The target is methylated-DNA--[protein]-cysteine S-methyltransferase from Rhizobium sp. MHM7A.

Target sequence: MRKPPMPITYHIQKTGQVTYLAKKQDDRWIAIDVRLSTVDALGPLRVGVPLIADLDIHTIDPTGLIEATDATPFQKSVWTAITQIKPGETVSYAVLAAQVGRPRAFRAVANACGANRYAGVIPCHRVVGSDGKLGGYRWGPPTKAILLAAEKLSPR

Starting minibinder sequence: MSEAAKRFESLVKELKNVIKSDLEKAADIFFEIAKILSGMSPDERDKYIGEFASALRKLQEVAKSQ

All structures and outcomes here come from computational predictions of the interface, not from measurements.

## Candidate 1

Two edits go into the starting binder: phenylalanine 31 to tyrosine in helix 2, and arginine 57 to leucine in helix 3. Phe31 lies against the target's Ile12, Gln13, Lys14 and Ala53, and Arg57 against its Val47. After these edits, the binder shows a large gain in predicted affinity and becomes the current lead.

Tyr31 leaves target Ala53 but stays on the strand, adding a hydrogen bond to the Lys14 backbone. Leu57 meets Val47 with a fully nonpolar side chain. Either change could explain the gain.

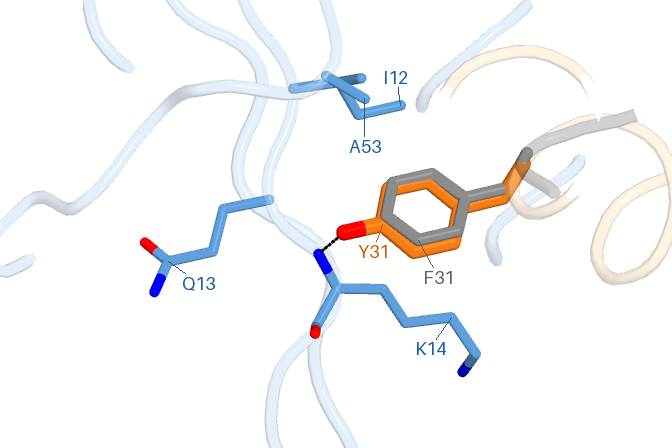
Phenylalanine 31 to tyrosine, with the old side chain gray, the new one orange, and target Ile12, Gln13, Lys14 and Ala53 blue. These views use one predicted model apiece and draw its polar contacts as dashes; the text counts only contacts that most of the models share.

## Candidate 2

The edits are phenylalanine 30 to leucine and tyrosine 31 to methionine. Phe30 covers target Leu42 and Leu51, while Tyr31 holds the strand. Predicted binding deteriorates, and both aromatic residues stay.

Leu30 only grazes Leu42, and Met31 touches target Ile12, Lys14 and Thr38 without the backbone bond. Binder Leu59 settles against Leu42, but binder Asp28 and Ser38 lose hydrogen bonds. The rings probably fill this surface better.

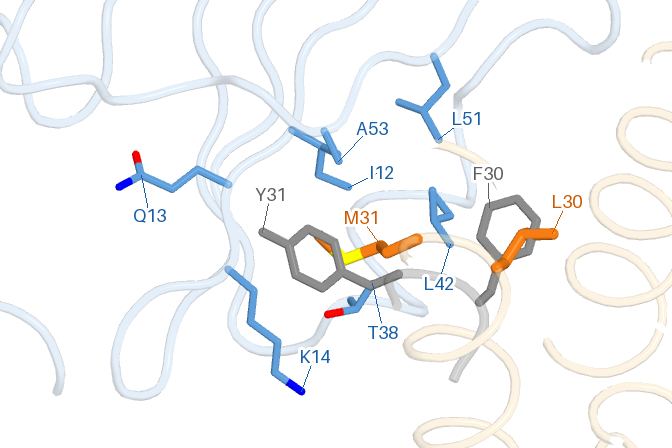
Tyrosine 31 to methionine and phenylalanine 30 to leucine, with target residues including Ile12, Lys14, Leu42 and Leu51.

## Candidate 3

Serine 38 to threonine alters a helix 2 residue that hydrogen-bonds to the backbone of target Ala53. The variant is predicted to bind the target better and becomes the current lead.

Threonine keeps the bond and also rests against target Ile52 and Ala53. Its extra methyl group likely supplies nonpolar contact with this loop while the hydroxyl continues its job.

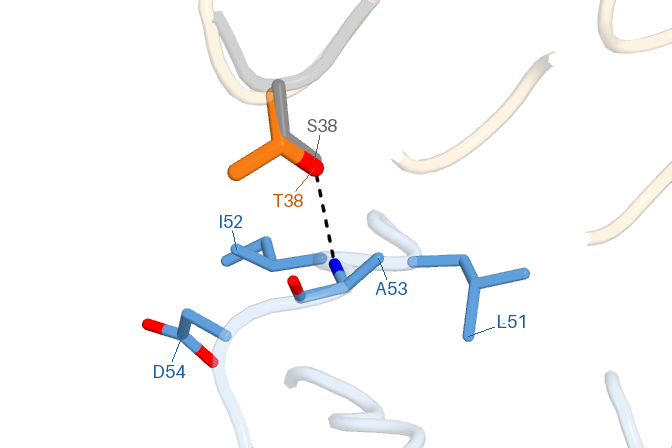
Serine 38 to threonine, beside target Leu51, Ile52, Ala53 and Asp54.

## Candidate 4

Lysine 47 to arginine changes a helix 3 residue with no lasting contact with the target. According to the model, this likely has no effect on binding, and the current lead stands. Arginine keeps the positive charge and does not engage the target either.

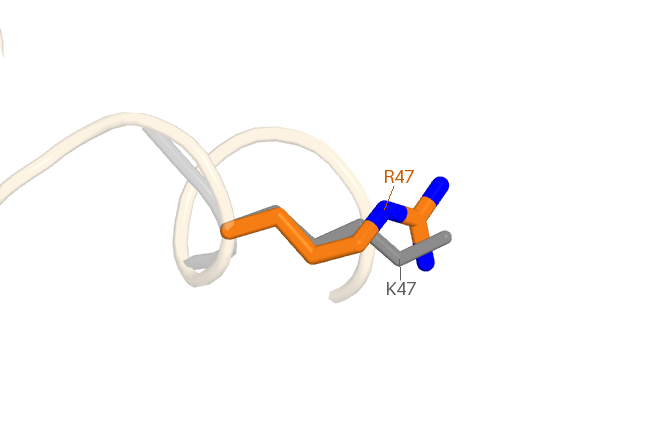
Lysine 47 to arginine, with no target residue near enough to draw.

## Candidate 5

Helix 2 receives alanine 27 to valine and lysine 35 to alanine. Ala27 sits against target Thr38 and Val39, and Lys35 against target Ala53. In the current lead, the pair seems strongly unfavorable to predicted binding and is dropped.

The model cannot place this binder reliably. Branched valine may crowd the target helix, or alanine may be too short to replace lysine's contact.

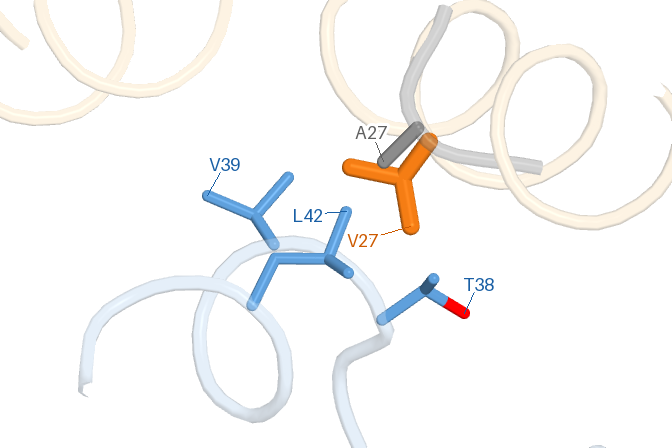
Alanine 27 to valine, overlaid on the earlier pose beside target Thr38, Val39 and Leu42.

## Candidate 6

Lysine 13 to arginine falls in the binder's helix 1, where the lysine has no consistent target partner. Predicted affinity is essentially unchanged, and the edit is not kept. Arginine finds no partner either, which probably explains the indifference.

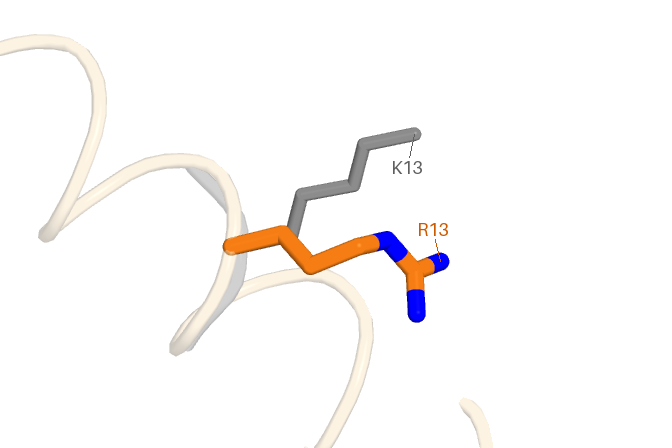
Lysine 13 to arginine, too far from the target for any of its residues to appear.

## Candidate 7

Alanine 26 to glycine removes a helix 2 methyl group that does not regularly touch the target. After the edit, the binder shows parity in predicted affinity with the current lead, which is retained.

Gly26 also stays off the target. Binder Thr38 loses its contact with target Ile52, apparently at little cost.

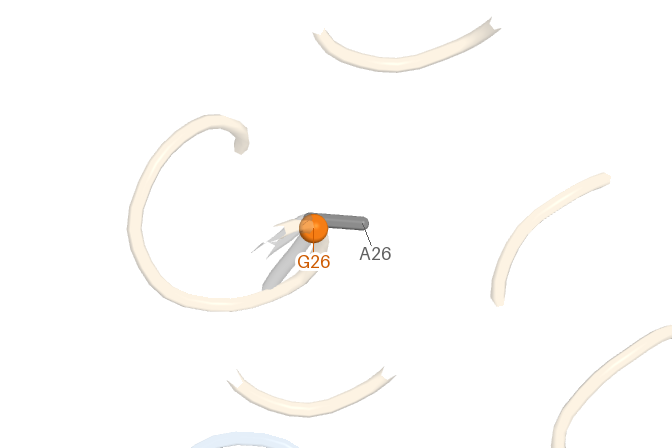
Alanine 26 to glycine, with no target residue within drawing range.

## Candidate 8

This candidate combines alanine 34 to arginine with lysine 35 to isoleucine in helix 2. Ala34 brushes target Leu51 and Ala53, and Lys35 leans on the latter. Modelled binding deteriorates sharply, and neither edit is kept.

No dependable bound arrangement emerges. Arginine may be too bulky and charged for the space beside this nonpolar loop, and isoleucine may not reproduce lysine's flexible reach.

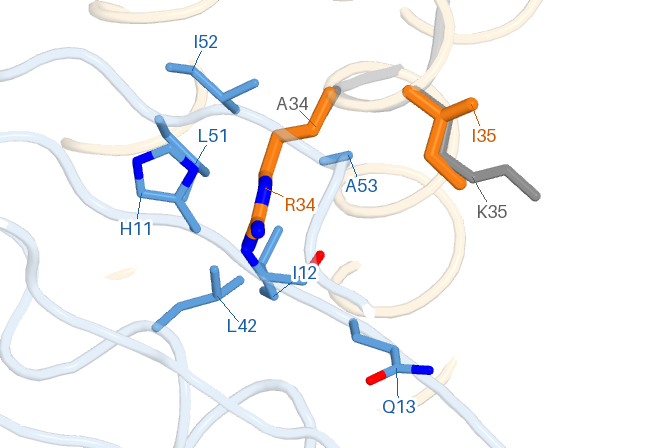
Alanine 34 to arginine and lysine 35 to isoleucine, overlaid on the earlier pose near target Ile12, Leu42, Leu51 and Ala53.

## Candidate 9

The same positions, facing target Leu51 and Ala53, now take alanine 34 to glycine and lysine 35 to methionine. The variant is predicted to bind far worse and is set aside.

Its placement is again uncertain. Glycine may loosen the helix. Loss of Lys35 is also common to candidates 5, 8 and 9, which suggests that the lysine matters, although it is never changed alone.

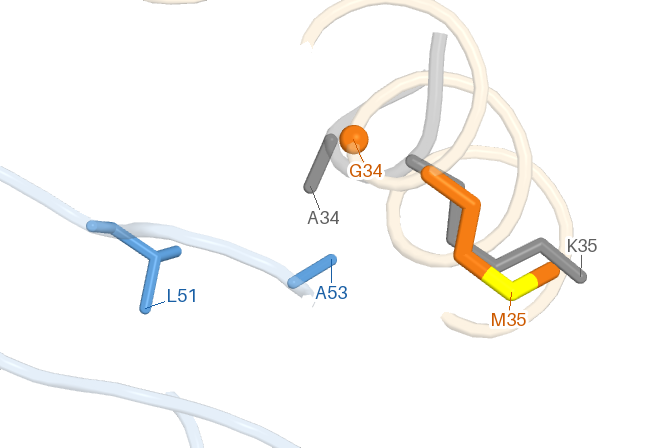
Lysine 35 to methionine and alanine 34 to glycine, with target Leu51 and Ala53.

## Candidate 10

Helix 3 receives alanine 53 to asparagine and leucine 59 to valine. The binder's Ala53 only just reaches target Val47, and its Leu59 skims target Leu42. The model says the pair likely enhances binding, and both edits enter the current lead.

Asn53 makes fuller contact with Val47, Val59 remains marginal, and binder Leu56 now reaches Leu42. Closer packing over this nonpolar patch is a plausible reason, though neither edit can take sole credit.

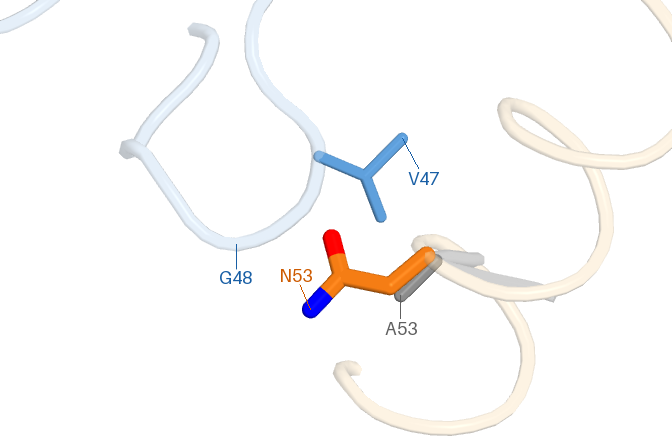
Alanine 53 to asparagine, beside target Val47 and Gly48.

## Candidate 11

The edits are glutamate 24 to phenylalanine and asparagine 53 to phenylalanine. Glu24, in helix 2, touches target Ser37 and Val39 and hydrogen-bonds to the backbone of target Thr38. Asn53 lies on target Val47. Together the edits appear highly unfavorable to computed binding, so the current lead stays.

The prediction settles on no trustworthy complex. Phenylalanine cannot make glutamate's hydrogen bond, and a rigid ring might be too large at either site.

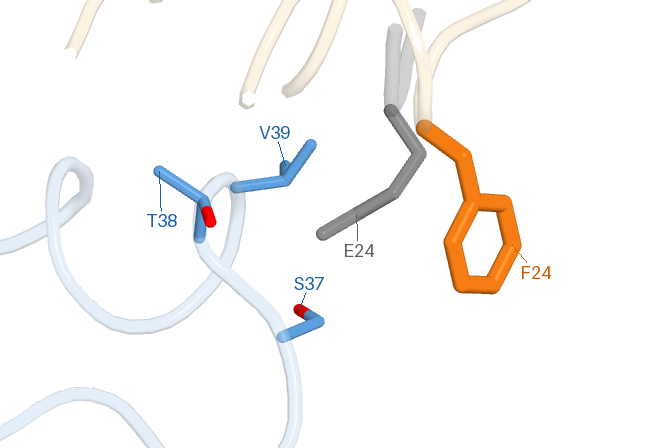
Glutamate 24 to phenylalanine, overlaid on the earlier pose with target Ser37, Thr38 and Val39.

## Candidate 12

Leucine 23 to phenylalanine enlarges a helix 2 side chain that rests on target Val39. Expected affinity is reduced, and leucine is retained.

Phe23 still meets Val39, but binder Glu24 loses its Ser37 contact and backbone hydrogen bond, and binder Asp28 loses its salt bridge to target Lys14. The ring probably disturbs how this stretch of helix sits without gaining a new partner.

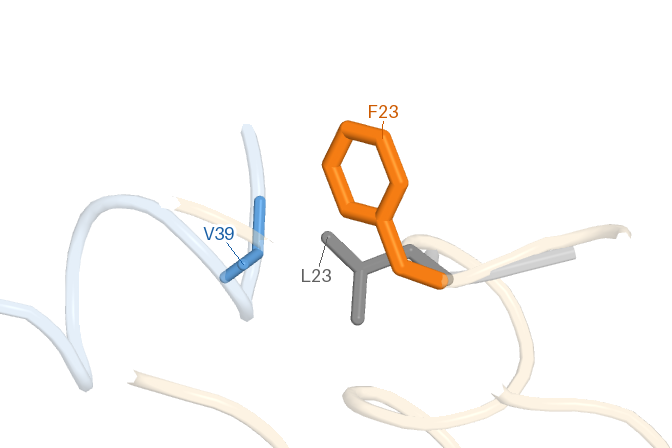
Leucine 23 to phenylalanine, next to target Val39.

## Candidate 13

Alanine 63 to proline changes a residue late in helix 3 that lightly touches target Val39. After the edit, the binder shows a large loss in predicted affinity, and the current lead stands.

Pro63 has no persistent target contact, and binder Leu56 comes away from target Leu42. Proline lacks the backbone amide hydrogen that helices rely on, so it likely distorts this end of helix 3.

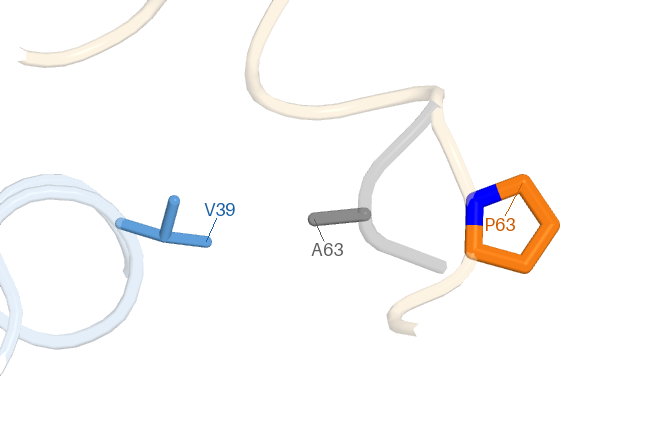
Alanine 63 to proline, with target Val39.

## Candidate 14

Phenylalanine 30 to isoleucine comes with leucine 56 to histidine. Phe30 contacts target Leu42 and Leu51, while Leu56, in helix 3, spans target Leu42, Leu45 and Val47. Binding deteriorates in the prediction, and both edits are dropped.

Ile30 loses Leu51 and His56 loses Leu42. Binder Ala34 closes on Leu51, but binder Thr38 no longer nestles against target Ala53. Like leucine earlier, isoleucine seems too small at position 30, and histidine may be too polar for its surroundings.

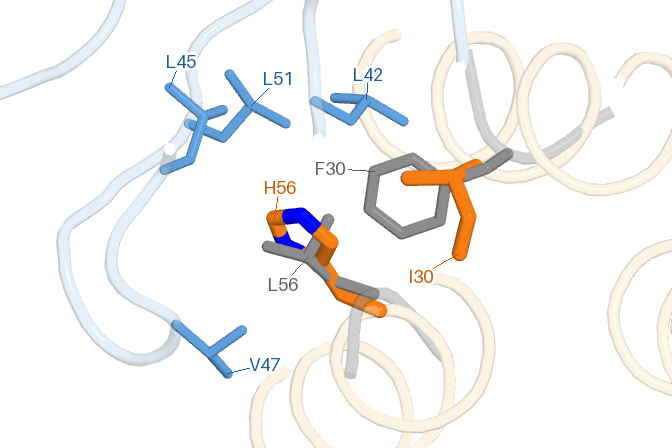
Leucine 56 to histidine and phenylalanine 30 to isoleucine, among target Leu42, Leu45, Val47 and Leu51.

## Candidate 15

The edits are threonine 38 to aspartate and glutamine 60 to alanine. Binder Thr38 touches target Ile52 and Ala53 and bonds to the latter's backbone. Gln60, in helix 3, hydrogen-bonds to the backbone of target Leu42, Gly43 and Leu45. The variant is expected to bind much worse and is discarded.

The model finds no convincing placement. Alanine cannot replace glutamine's hydrogen bonds, and aspartate trades a hydroxyl donor for a charge beside nonpolar residues. Either could be responsible.

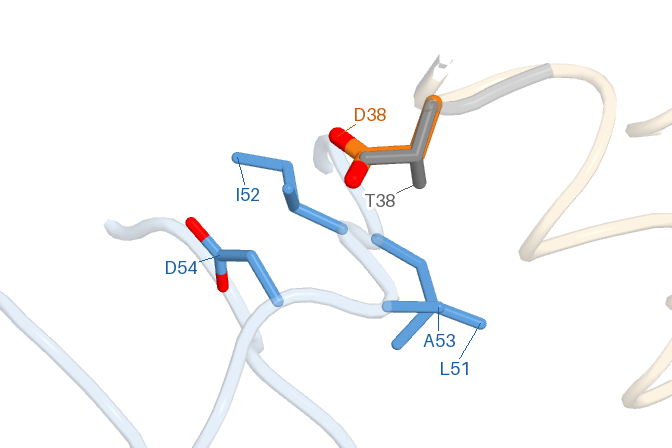
Threonine 38 to aspartate, overlaid on the earlier pose with target Leu51, Ile52, Ala53 and Asp54.

## Candidate 16

Glutamate 24 to serine is paired with asparagine 53 to alanine, shortening the residues that contact target Ser37 to Val39 and target Val47, respectively. The combination seems very unfavorable to modelled binding and is not kept.

Neither new residue holds the target, and the binder shifts. It also loses the salt bridge to target Lys14, Thr38's packing against target Ala53, and Gln60's bond to target Gly43. Earlier leads tolerate alanine at position 53, which casts suspicion on the short serine without isolating it.

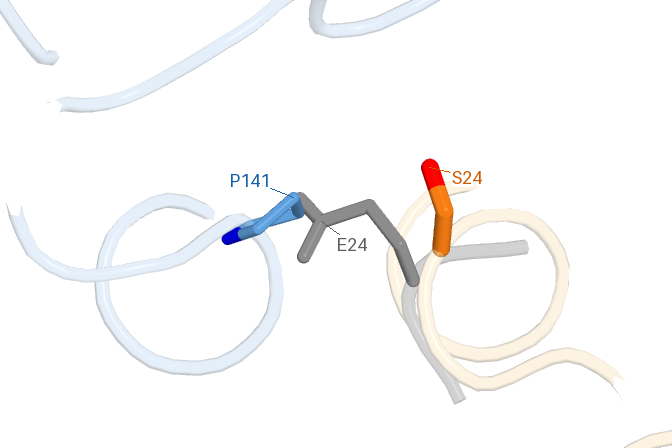
Glutamate 24 to serine, with the old binder overlaid on the new pose and target Pro141 drawn.

## Candidate 17

The edits are glutamate 24 to lysine and leucine 57 to alanine. Glu24 bonds to the backbone of target Thr38 and touches its neighbors, while Leu57 rests on target Val47. Predicted affinity is about unchanged, and the current lead remains.

Lys24 only brushes target Val39, and Ala57 scarcely reaches Val47. Binder Asp28 loses its salt bridge, and binder Thr38 its packing against target Ala53. The contacts do not explain why these losses cost so little.

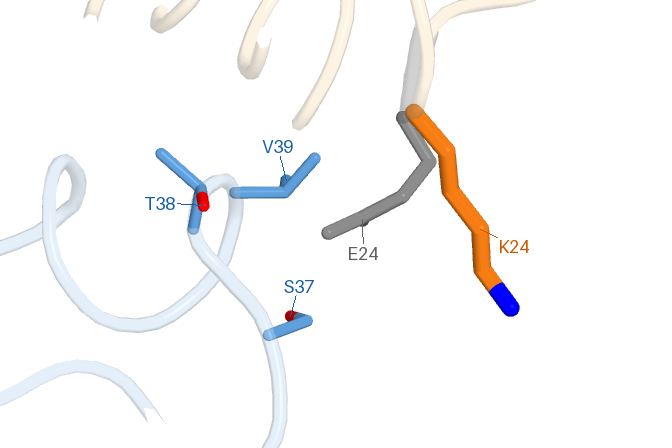
Glutamate 24 to lysine, beside target Ser37, Thr38 and Val39.

## The final design

Candidate 10 is the best overall, with a confidently modelled interface and far better predicted binding than the start. It carries phenylalanine 31 to tyrosine, serine 38 to threonine, alanine 53 to asparagine, arginine 57 to leucine and leucine 59 to valine.

Final sequence: MSEAAKRFESLVKELKNVIKSDLEKAADIFYEIAKILTGMSPDERDKYIGEFNSALLKVQEVAKSQ

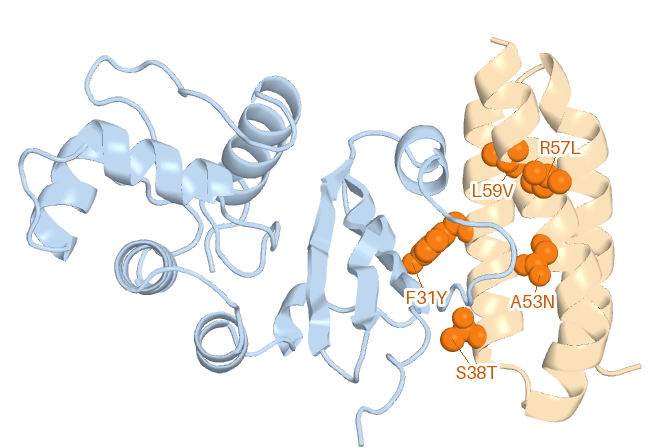
The final complex, with the target pale blue, the binder pale orange, and side chains that differ from the start as orange spheres.

## What this target wants

The predictions favor nonpolar cover for target Leu42, Leu45, Val47 and Leu51, supplied by binder Phe30, Phe52 and Leu56, with Asn53 and Leu57 also meeting Val47. Around that patch, they favor side chains that hydrogen-bond to the target backbone: Tyr31, Thr38 and Gln60. Only the threonine's benefit is shown by a lone edit.

Near target Val39, the preferred binder has leucine over phenylalanine at 23, a small residue at 27 and perhaps a long polar one at 24, where either charge appears tolerable. Binder Asp28 pairs with target Lys14, though that bridge seems dispensable in one variant. Lys35 looks worth keeping, on the evidence of paired edits.

The predictions argue against proline at 63 and, less directly, against removing the rings at 30 and 31, replacing Ala34 with arginine or glycine, or giving up the hydrogen bonds at 38 and 60. Conservative edits away from the interface bring no predicted gain.